# Antibody Fv variants against a Casjensviridae HTH-domain protein

The binder covered a helical patch and neighboring loops toward the C-terminal end of an HTH-domain containing protein from unclassified Casjensviridae. This surface mixed a tryptophan and smaller nonpolar residues with charged side chains.

Target sequence, possibly one domain of the protein: MNHEALRKARETLGLTPEEMARLTEVDVSSVYKWERDPGKTTARPAPVRVARLMGAYLDGWRPGDWPERLRGKEPLPDEVRT

Starting Fv: VH: QVQLVQSGAEVKKPGASVKVSCKGSGYFDIRRSIHWVRQAPGQRLEWIGEIHPKVGHTRYNQKFKGRVTLTVDISASTAYMELSSLRSEDTAVYYCARANYYLRALDIWGQGTLVTVSS VL: DVVMTQSPLSLPVTPGEPASISCRSSQSLVANQGYTYLNWYLQKPGQSPQLLIYGASNRFSGVPDRFSGSGSGTDFTLKISRVEAEDVGVYYCMQNDKGLPTFGQGTKVEIK

Modelled complex:
């Protein structure tokens, strides 16, 4: 998952960088480095573990420590929206 | 058509361990969590825990923490629940079930595995 | 933990008559655009549970329209407009909104 896809995933989920850092068990500075343009000397690729977690969140899976402020704001599946 | 097929009934003595299998037949989706739920005689359904096959993440009901271990063998399309230090109170039917994340529901259930703990 | 309390626990019915089952949660369940993470399951004799209702009021695929769910906040109801012999079994509500998923005690519906 590249830096643009990772940032889009986080924004789609409504997560702040701090919340994403907590869920993925890293310092928030790591999230900023993962989302940086790869041409920057401070850019770092996200670990495969993090990419897998973000993919699972996009599939609808929620860990028990999902941010309380996001409860009841998740997108509904298309078949239940109507 | 996806089905969850569980291993057969087991009789155990107190202090032993049991390992129940839950095999996905047909199309098995490793992106779906497998949950485990039990029902003791005359008791309500009780959630034990879940495992996400692709991520490998587990979450346990604290009541069972330290005694339950959930695992998955992806190549065999099989989830396992191991419960150790068995007590007579652990006599129950144990179910595996597949999550539907959008419904926040368990949409496919295994047939159940009776575990009897008696001295 | 959210405690789910069902009533009645036993419900003998005459075929063709309505049945109503109550489920109360110890905490208010969150609504998402009218969708509350409260489910109903039926466990027929000798079978595993099967999903009937999701989101408090939506019938799962293949569930007959004689089943309906309603409620919000802490109070939820499952109704069967005309009970049939195949509807016997134990009905469970479940919340999957807060903390660990938790189930009600079950309501045994049987033909009298």
């Amino acid at each position: 998952m590249n830096h643009e896809a990772l940032r889009k995933a986080r924004e789609t989920l409504g997560l702040t960088p701090e919340e994403m850092a907590r869920l993925t068990e890293v310092d928030v500075s790591s999230v900023y480095k993962w989302e940086r343009d790869p041409g920057k000397t401070t850019a770092r690729p996200a670990p495969v573990r993090v990419a897998r977690l973000m993919g699972a969140y996009l599939d609808g899976w929620r860990p028990g420590d999902w941010p309380e402020r996001l409860r009841g704001k998740e997108p509904l599946p298309d078949e239940v929206r109507t | 058509q996806v089905q969850l097929v569980q291993s057969g009934a087991e009789v155990k003595k107190p202090g032993a361990s049991v390992k129940v299998s839950c095999k996905g037949s047909g199309y098995f989706d490793i992106r779906r969590s497998i949950h485990w739920v039990r029902q003791a005689p005359g008791q309500r359904l009780e959630w034990i825990g879940e495992i996400h096959p692709k991520v490998g993440h587990t979450r346990y009901n604290q009541k069972f923490k330290g005694r339950v271990t959930l695992t998955v063998d992806i190549s065999a399309s099989t989830a396992y629940m191991e419960l150790s230090s068995l007590r007579s109170e652990d006599t129950a039917v144990y179910y595996c079930a597949r999550a539907n994340y959008y419904l926040r529901a368990l949409d496919i259930w295994g047939q159940g595995t009776l575990v009897t703990v008696s001295s | 933990d959210v405690v789910m309390t069902q009533s009645p626990l036993s419900l003998p019915v005459t075929p063709g008559e309505p049945a109503s089952i109550s489920c109360r949660s110890s905490q208010s369940l969150v609504a998402n655009q009218g969708y509350t993470y409260l489910n109903w399951y039926l466990q027929k004799p000798g079978q595993s549970p099967q999903l009937l209702i999701y989101g408090a009021s939506n019938r799962f695929s293949g569930v007959p329209d004689r089943f309906s769910g309603s409620g919000s906040g802490t109070d939820f109801t499952l109704k069967i407009s005309r009970v049939e012999a195949e509807d016997v079994g134990v009905y469970y509500c479940m919340q999957n909104d807060k903390g660990l998923p938790t189930f009600g005690q079950g309501t045994k519906v049987e033909i009298k």

Nothing was assayed; all structures and effects on binding were predicted. H: and L: mark the binder's heavy and light chains, and unprefixed residues belong to the target. Numbering is sequential along each chain.

## Trial 1: L:N32S

With L:N32S in place, the binder was predicted to underperform the starting design. In CDR-L1, the asparagine had rested against target G72 and L76 and hydrogen-bonded to the E74 backbone. Serine may have been too short to do the same, though the variant gave no reliable pose.

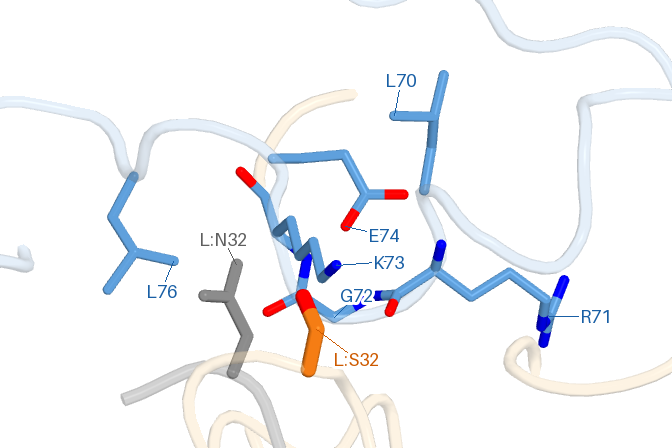
L:N32S overlaid on the earlier pose, with the old side chain gray, the new one orange and target residues, including G72, E74 and L76, blue. Dashes in these pictures mark polar contacts in a single prediction; the text goes by what most predictions agree on, which may be fewer bonds.

## Trial 2: H:Y101F

H:Y101F produced weaker predicted binding. This CDR-H3 tyrosine had lain against G60 and W61, and the variant could not be placed with confidence. Since phenylalanine keeps the ring, the hydroxyl probably mattered, although the contacts did not show why.

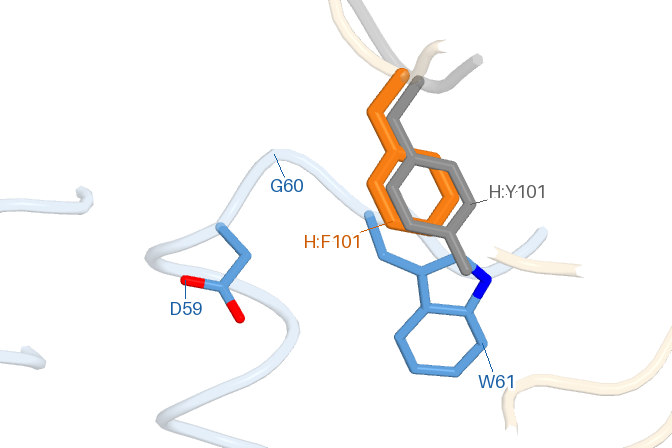
H:Y101F beside target D59, G60 and W61.

## Trial 3: H:Y102V

Computed against the best design so far, H:Y102V was negative for binding. The CDR-H3 tyrosine had contacted P77, while the variant's placement was uncertain. Valine branches close to the backbone and may have suited the loop's shape poorly.

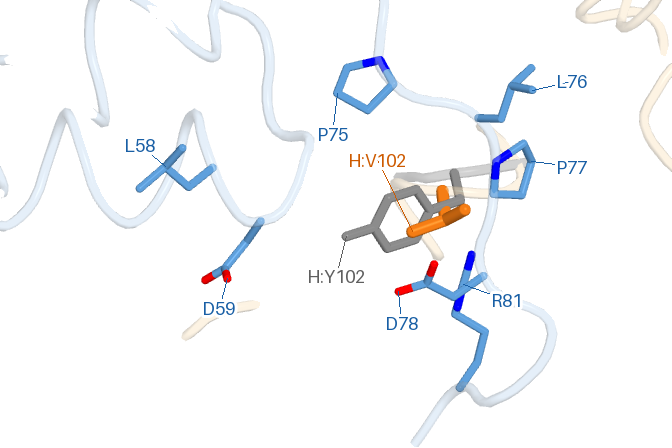
H:Y102V with target L58, D59, P77 and nearby residues.

## Trial 4: H:L103N

H:L103N was modeled and appeared to impair binding. The CDR-H3 leucine had only grazed V80, and no dependable pose emerged with asparagine. So slight a contact explained little; perhaps the nonpolar side chain supported the loop itself.

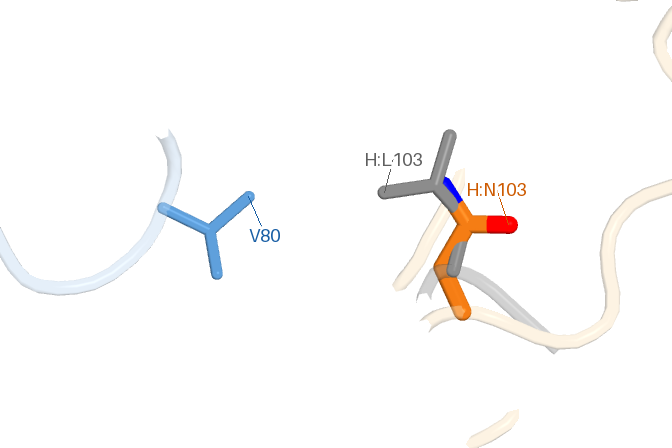
H:L103N overlaid on the earlier pose near target V80.

## Trial 5: H:K54Q

The binder was modified through H:K54Q, and its predicted affinity rose sharply. Lysine and glutamine alike only brushed R52 from CDR-H2, so removing a positive charge near that arginine may have eased repulsion. Elsewhere, H:Y101 gained contact with D59 and L:N32 gained a hydrogen bond to E74, while L:Y35 lost target L76. The mutation was carried forward.

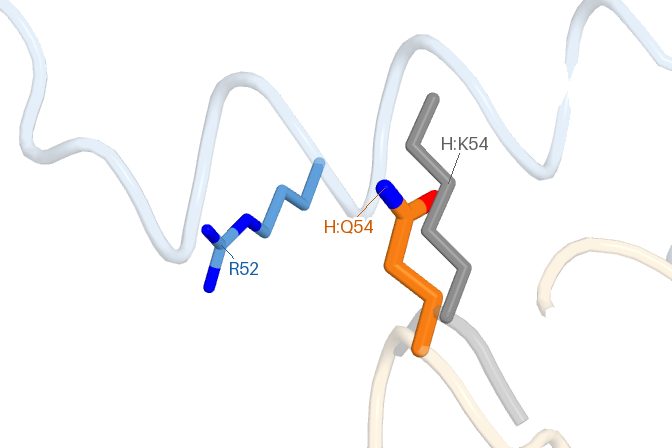
H:K54Q beside target R52.

## Trial 6: H:R104L

Predicted binding under H:R104L was severely impaired relative to the best design so far. The CDR-H3 arginine had formed a salt bridge with E74, and the variant had no trustworthy pose. Leucine cannot pair with a carboxylate, which likely contributed.

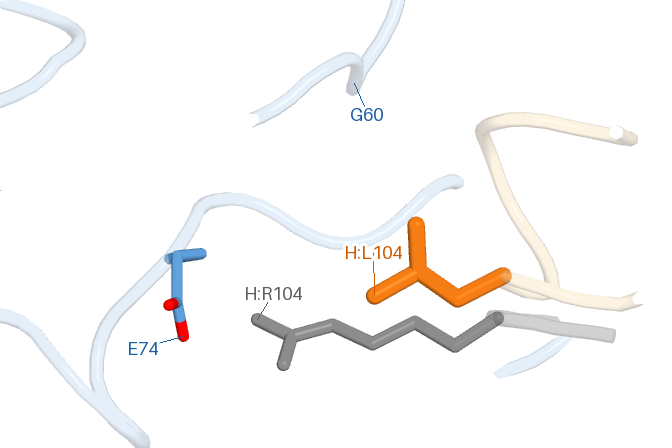
H:R104L with target G60 and E74.

## Trial 7: H:R31K

With H:R31K in place, the modeled binder appeared to match the best design so far. Either side chain made only marginal contact with D59 from CDR-H1, and the positive charge was conserved. Arginine was retained.

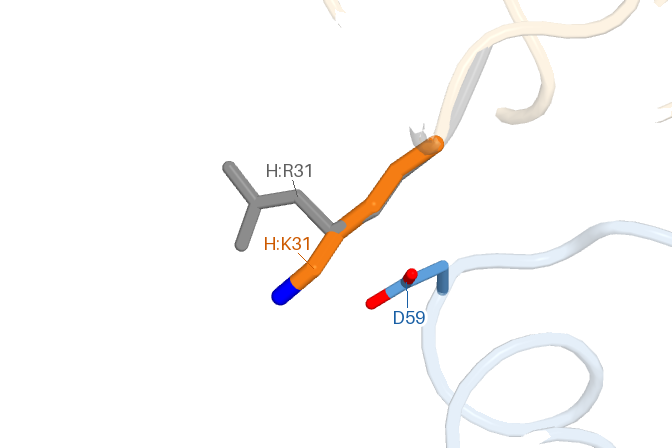
H:R31K beside target D59.

## Trial 8: H:S33R

What H:S33R produced was far weaker predicted binding. The CDR-H1 serine had sat at the edge of W61, and the variant could not be reliably positioned. A long, charged side chain may have lacked room there.

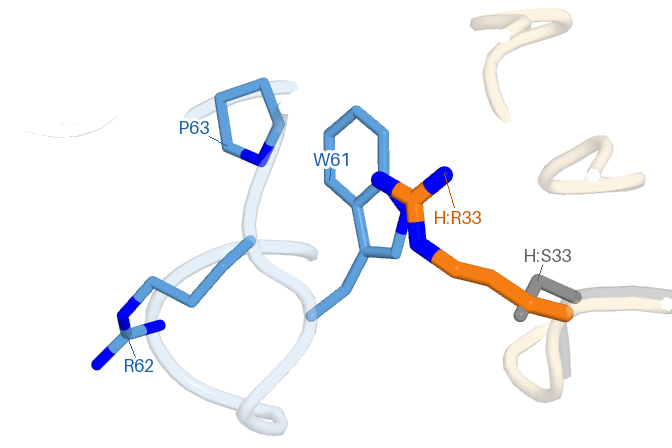
H:S33R overlaid on the earlier pose near target W61, R62 and P63.

## Trial 9: H:Y102N

The computed outcome for H:Y102N was about flat for binding. In the best design so far, tyrosine hydrogen-bonded to the backbone of target L58 and contacted D59, G60 and P77. Asparagine kept only P77, suggesting that the other contacts were dispensable. The mutation was not adopted.

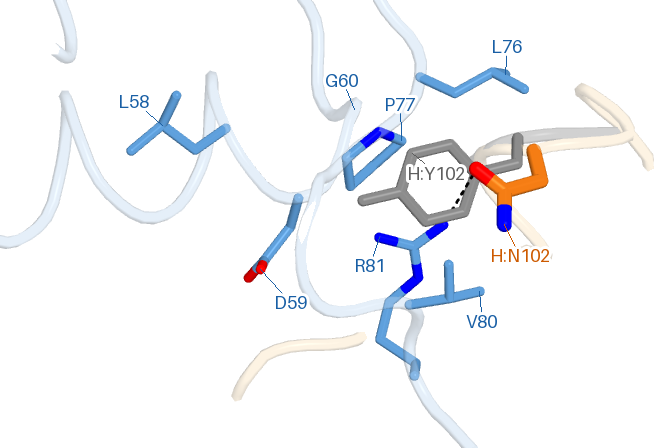
H:Y102N with target residues including L58, D59, G60 and P77.

## Trial 10: H:H52N

When modeled, H:H52N appeared to impair binding greatly. The CDR-H2 histidine had fitted against both A56 and W61, whereas asparagine reached only W61. The ring probably filled this space better, and a new contact between H:V55 and W61 did not compensate.

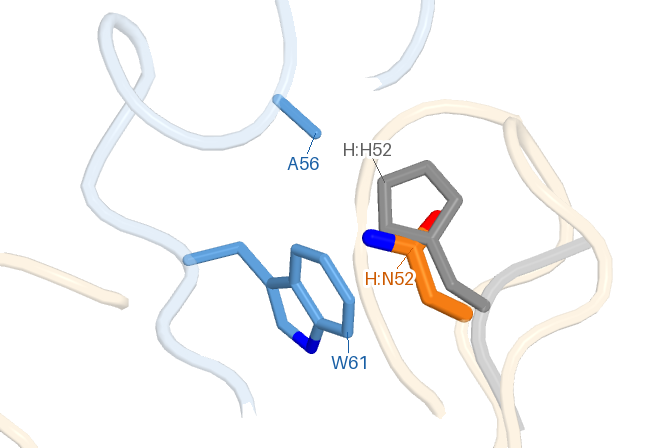
H:H52N with target A56 and W61.

## Trial 11: L:V30I

After L:V30I, predicted affinity held steady. Both side chains leaned on R71 from CDR-L1, so the extra carbon seemed to add little. A salt bridge appeared between H:R31 and D59 without a net benefit, and valine stayed.

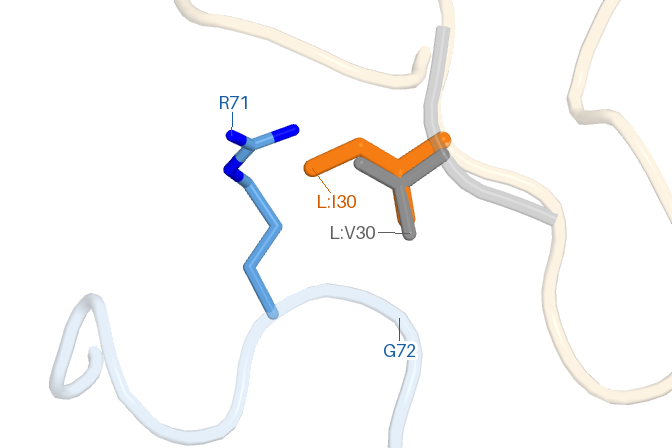
L:V30I beside target R71 and G72.

## Trial 12: H:S33I

Under H:S33I, computed binding was badly impaired. Serine had scarcely touched W61, and isoleucine yielded no credible pose. With both a charged and a nonpolar replacement faring poorly, bulk seemed the likeliest shared cause.

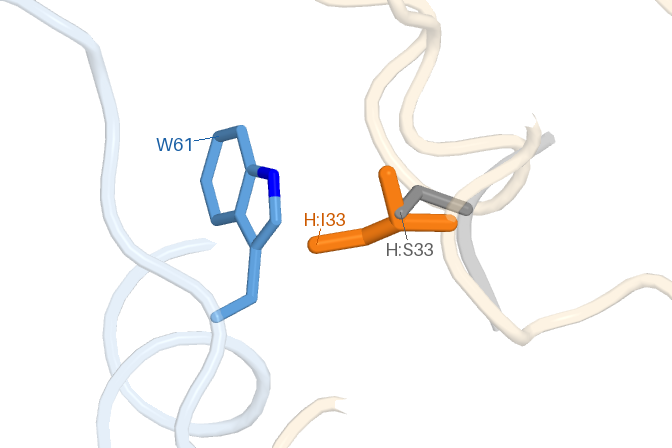
H:S33I overlaid on the earlier pose near target W61.

## Trial 13: L:D97S

With L:D97S in place, the binder was predicted to fall far short of the best design so far. The CDR-L3 aspartate had formed a salt bridge with R71, while serine made no stable target contact. The pose shifted: H:Y102 gained R81, but L:V30 lost R71 and L:N32 lost its hydrogen bonds to E74. The cost may have come from this wider rearrangement.

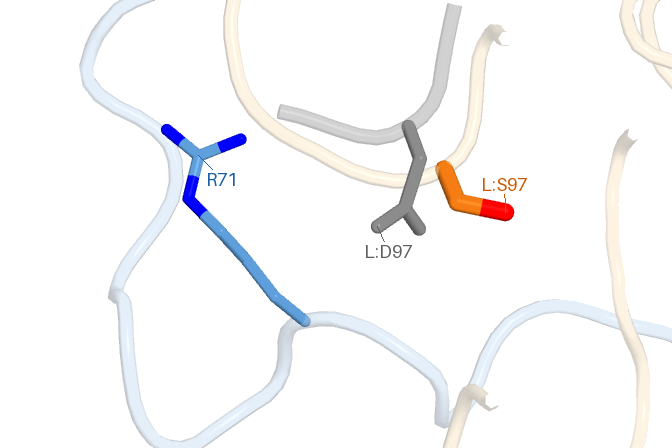
L:D97S beside target R71.

## Trial 14: H:R104K

H:R104K produced essentially unaltered predicted binding. Lysine preserved the salt bridge with E74. Set beside the leucine result, this suggested that positive charge mattered more than arginine's particular shape. Arginine was kept.

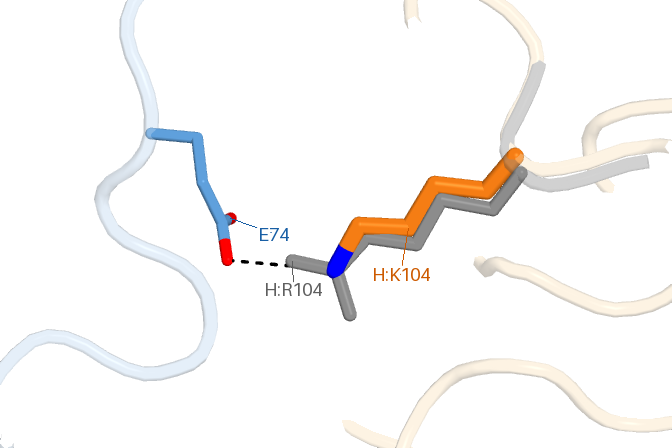
H:R104K beside target E74.

## Trial 15: L:Y37R

Computed against the best design so far, L:Y37R was roughly neutral for binding. The CDR-L1 tyrosine had skimmed target E74 and L76, and arginine formed a salt bridge with E74. H:R104 and L:N32 gained hydrogen bonds to the backbones of G60 and G72, respectively. However, H:R104 came near the like-charged R62, and L:N32 lost a hydrogen bond to E74. These changes may have canceled out, and tyrosine stayed.

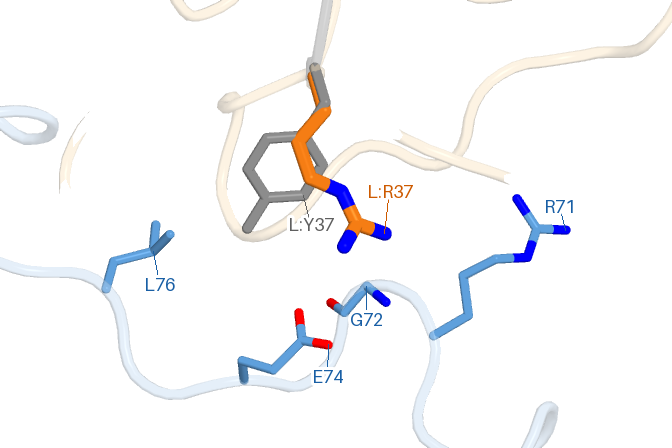
L:Y37R with target R71, G72, E74 and L76.

## Trial 16: H:Y102R

H:Y102R was modeled and appeared to leave binding unaffected. Like asparagine, arginine kept only the P77 contact, again suggesting that no aromatic ring was needed here. Elsewhere, H:R31 paired with D59, L:Y35 regained target L76, and L:N32 traded a hydrogen bond to E74 for one to the G72 backbone. The mutation was not kept.

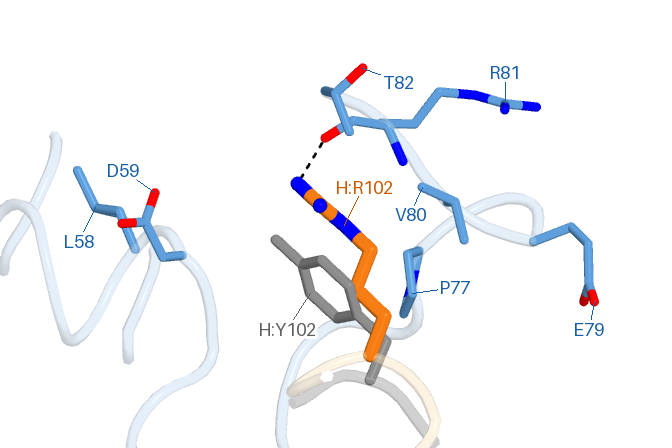
H:Y102R with target residues including L58, D59, P77 and R81.

## Trial 17: H:V55A

The binder was altered through H:V55A, and its predicted affinity fell steeply. The CDR-H2 valine had pressed against R52 and L53 on the target helix, whereas alanine only grazed target L53 and A56. The loss of nonpolar packing probably outweighed the contact that L:Y35 regained with target L76.

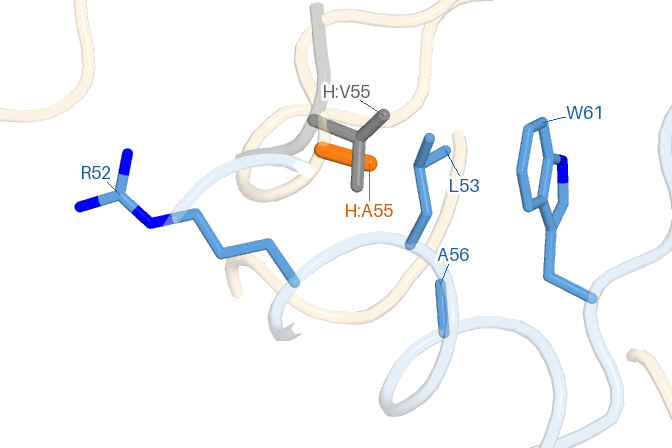
H:V55A with target R52, L53, A56 and W61.

## Trial 18: L:D97I

Predicted binding under L:D97I was improved. Isoleucine gave up the salt bridge and only brushed R71, and the pose shifted. H:R104 and L:N32 gained hydrogen bonds to the backbones of K73 and E68, respectively, and L:A31 replaced L:V30 against R71. H:Y102 lost P77, and L:N32 lost G72.

Serine had also removed the salt bridge, so that loss alone could not explain both outcomes. The larger, nonpolar isoleucine may have favored a better seating of the light chain. The mutation was kept.

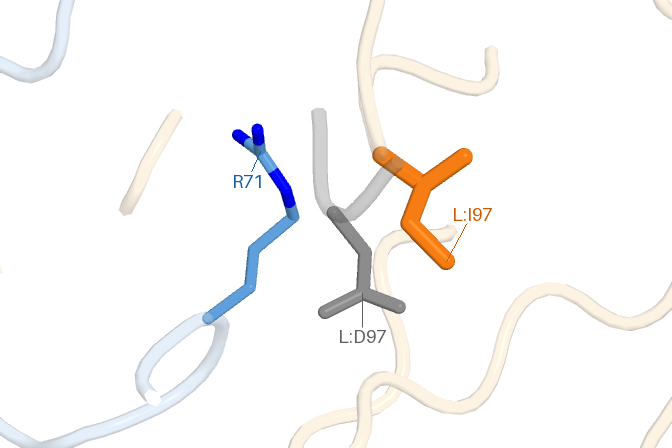
L:D97I beside target R71.

## The design with H:K54Q+L:D97I

The best design overall carried H:K54Q+L:D97I and ranked far above the start in predicted binding. Its interface was modeled with moderate confidence.

Final Fv: VH: QVQLVQSGAEVKKPGASVKVSCKGSGYFDIRRSIHWVRQAPGQRLEWIGEIHPQVGHTRYNQKFKGRVTLTVDISASTAYMELSSLRSEDTAVYYCARANYYLRALDIWGQGTLVTVSS VL: DVVMTQSPLSLPVTPGEPASISCRSSQSLVANQGYTYLNWYLQKPGQSPQLLIYGASNRFSGVPDRFSGSGSGTDFTLKISRVEAEDVGVYYCMQNIKGLPTFGQGTKVEIK

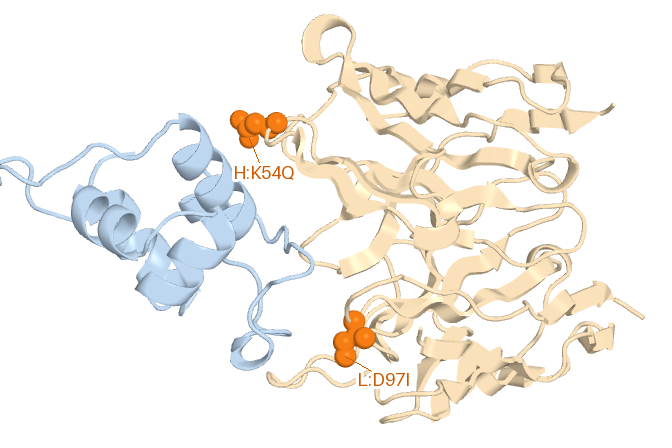
The whole complex, with the target pale blue, the binder pale orange and the side chains changed by H:K54Q+L:D97I as orange spheres.

## What the predictions favored for this target

Around the target helix and W61, the predictions favored close heavy-chain packing: histidine at H:52 against A56 and W61, valine over alanine at H:55 against target R52 and L53, and tyrosine over phenylalanine at H:101 against D59, G60 and W61. They preferred a small residue at H:33, neutral glutamine over lysine at H:54, and a positive side chain at H:104. Position H:102 accepted asparagine or arginine, although valine fared worse on the starting background.

The light chain held the stretch from E68 to K73, with L:N32, L:Q33 and L:Y37 hydrogen-bonding to its backbone and L:K98 forming a salt bridge with E68. Isoleucine ranked best of the residues tried at L:97. The other preferences were established before that mutation shifted the pose and were not retested.

The predictions argued against bulk at H:33, smaller side chains at H:52, H:55 or L:32, asparagine at H:103, leucine at H:104 and serine at L:97.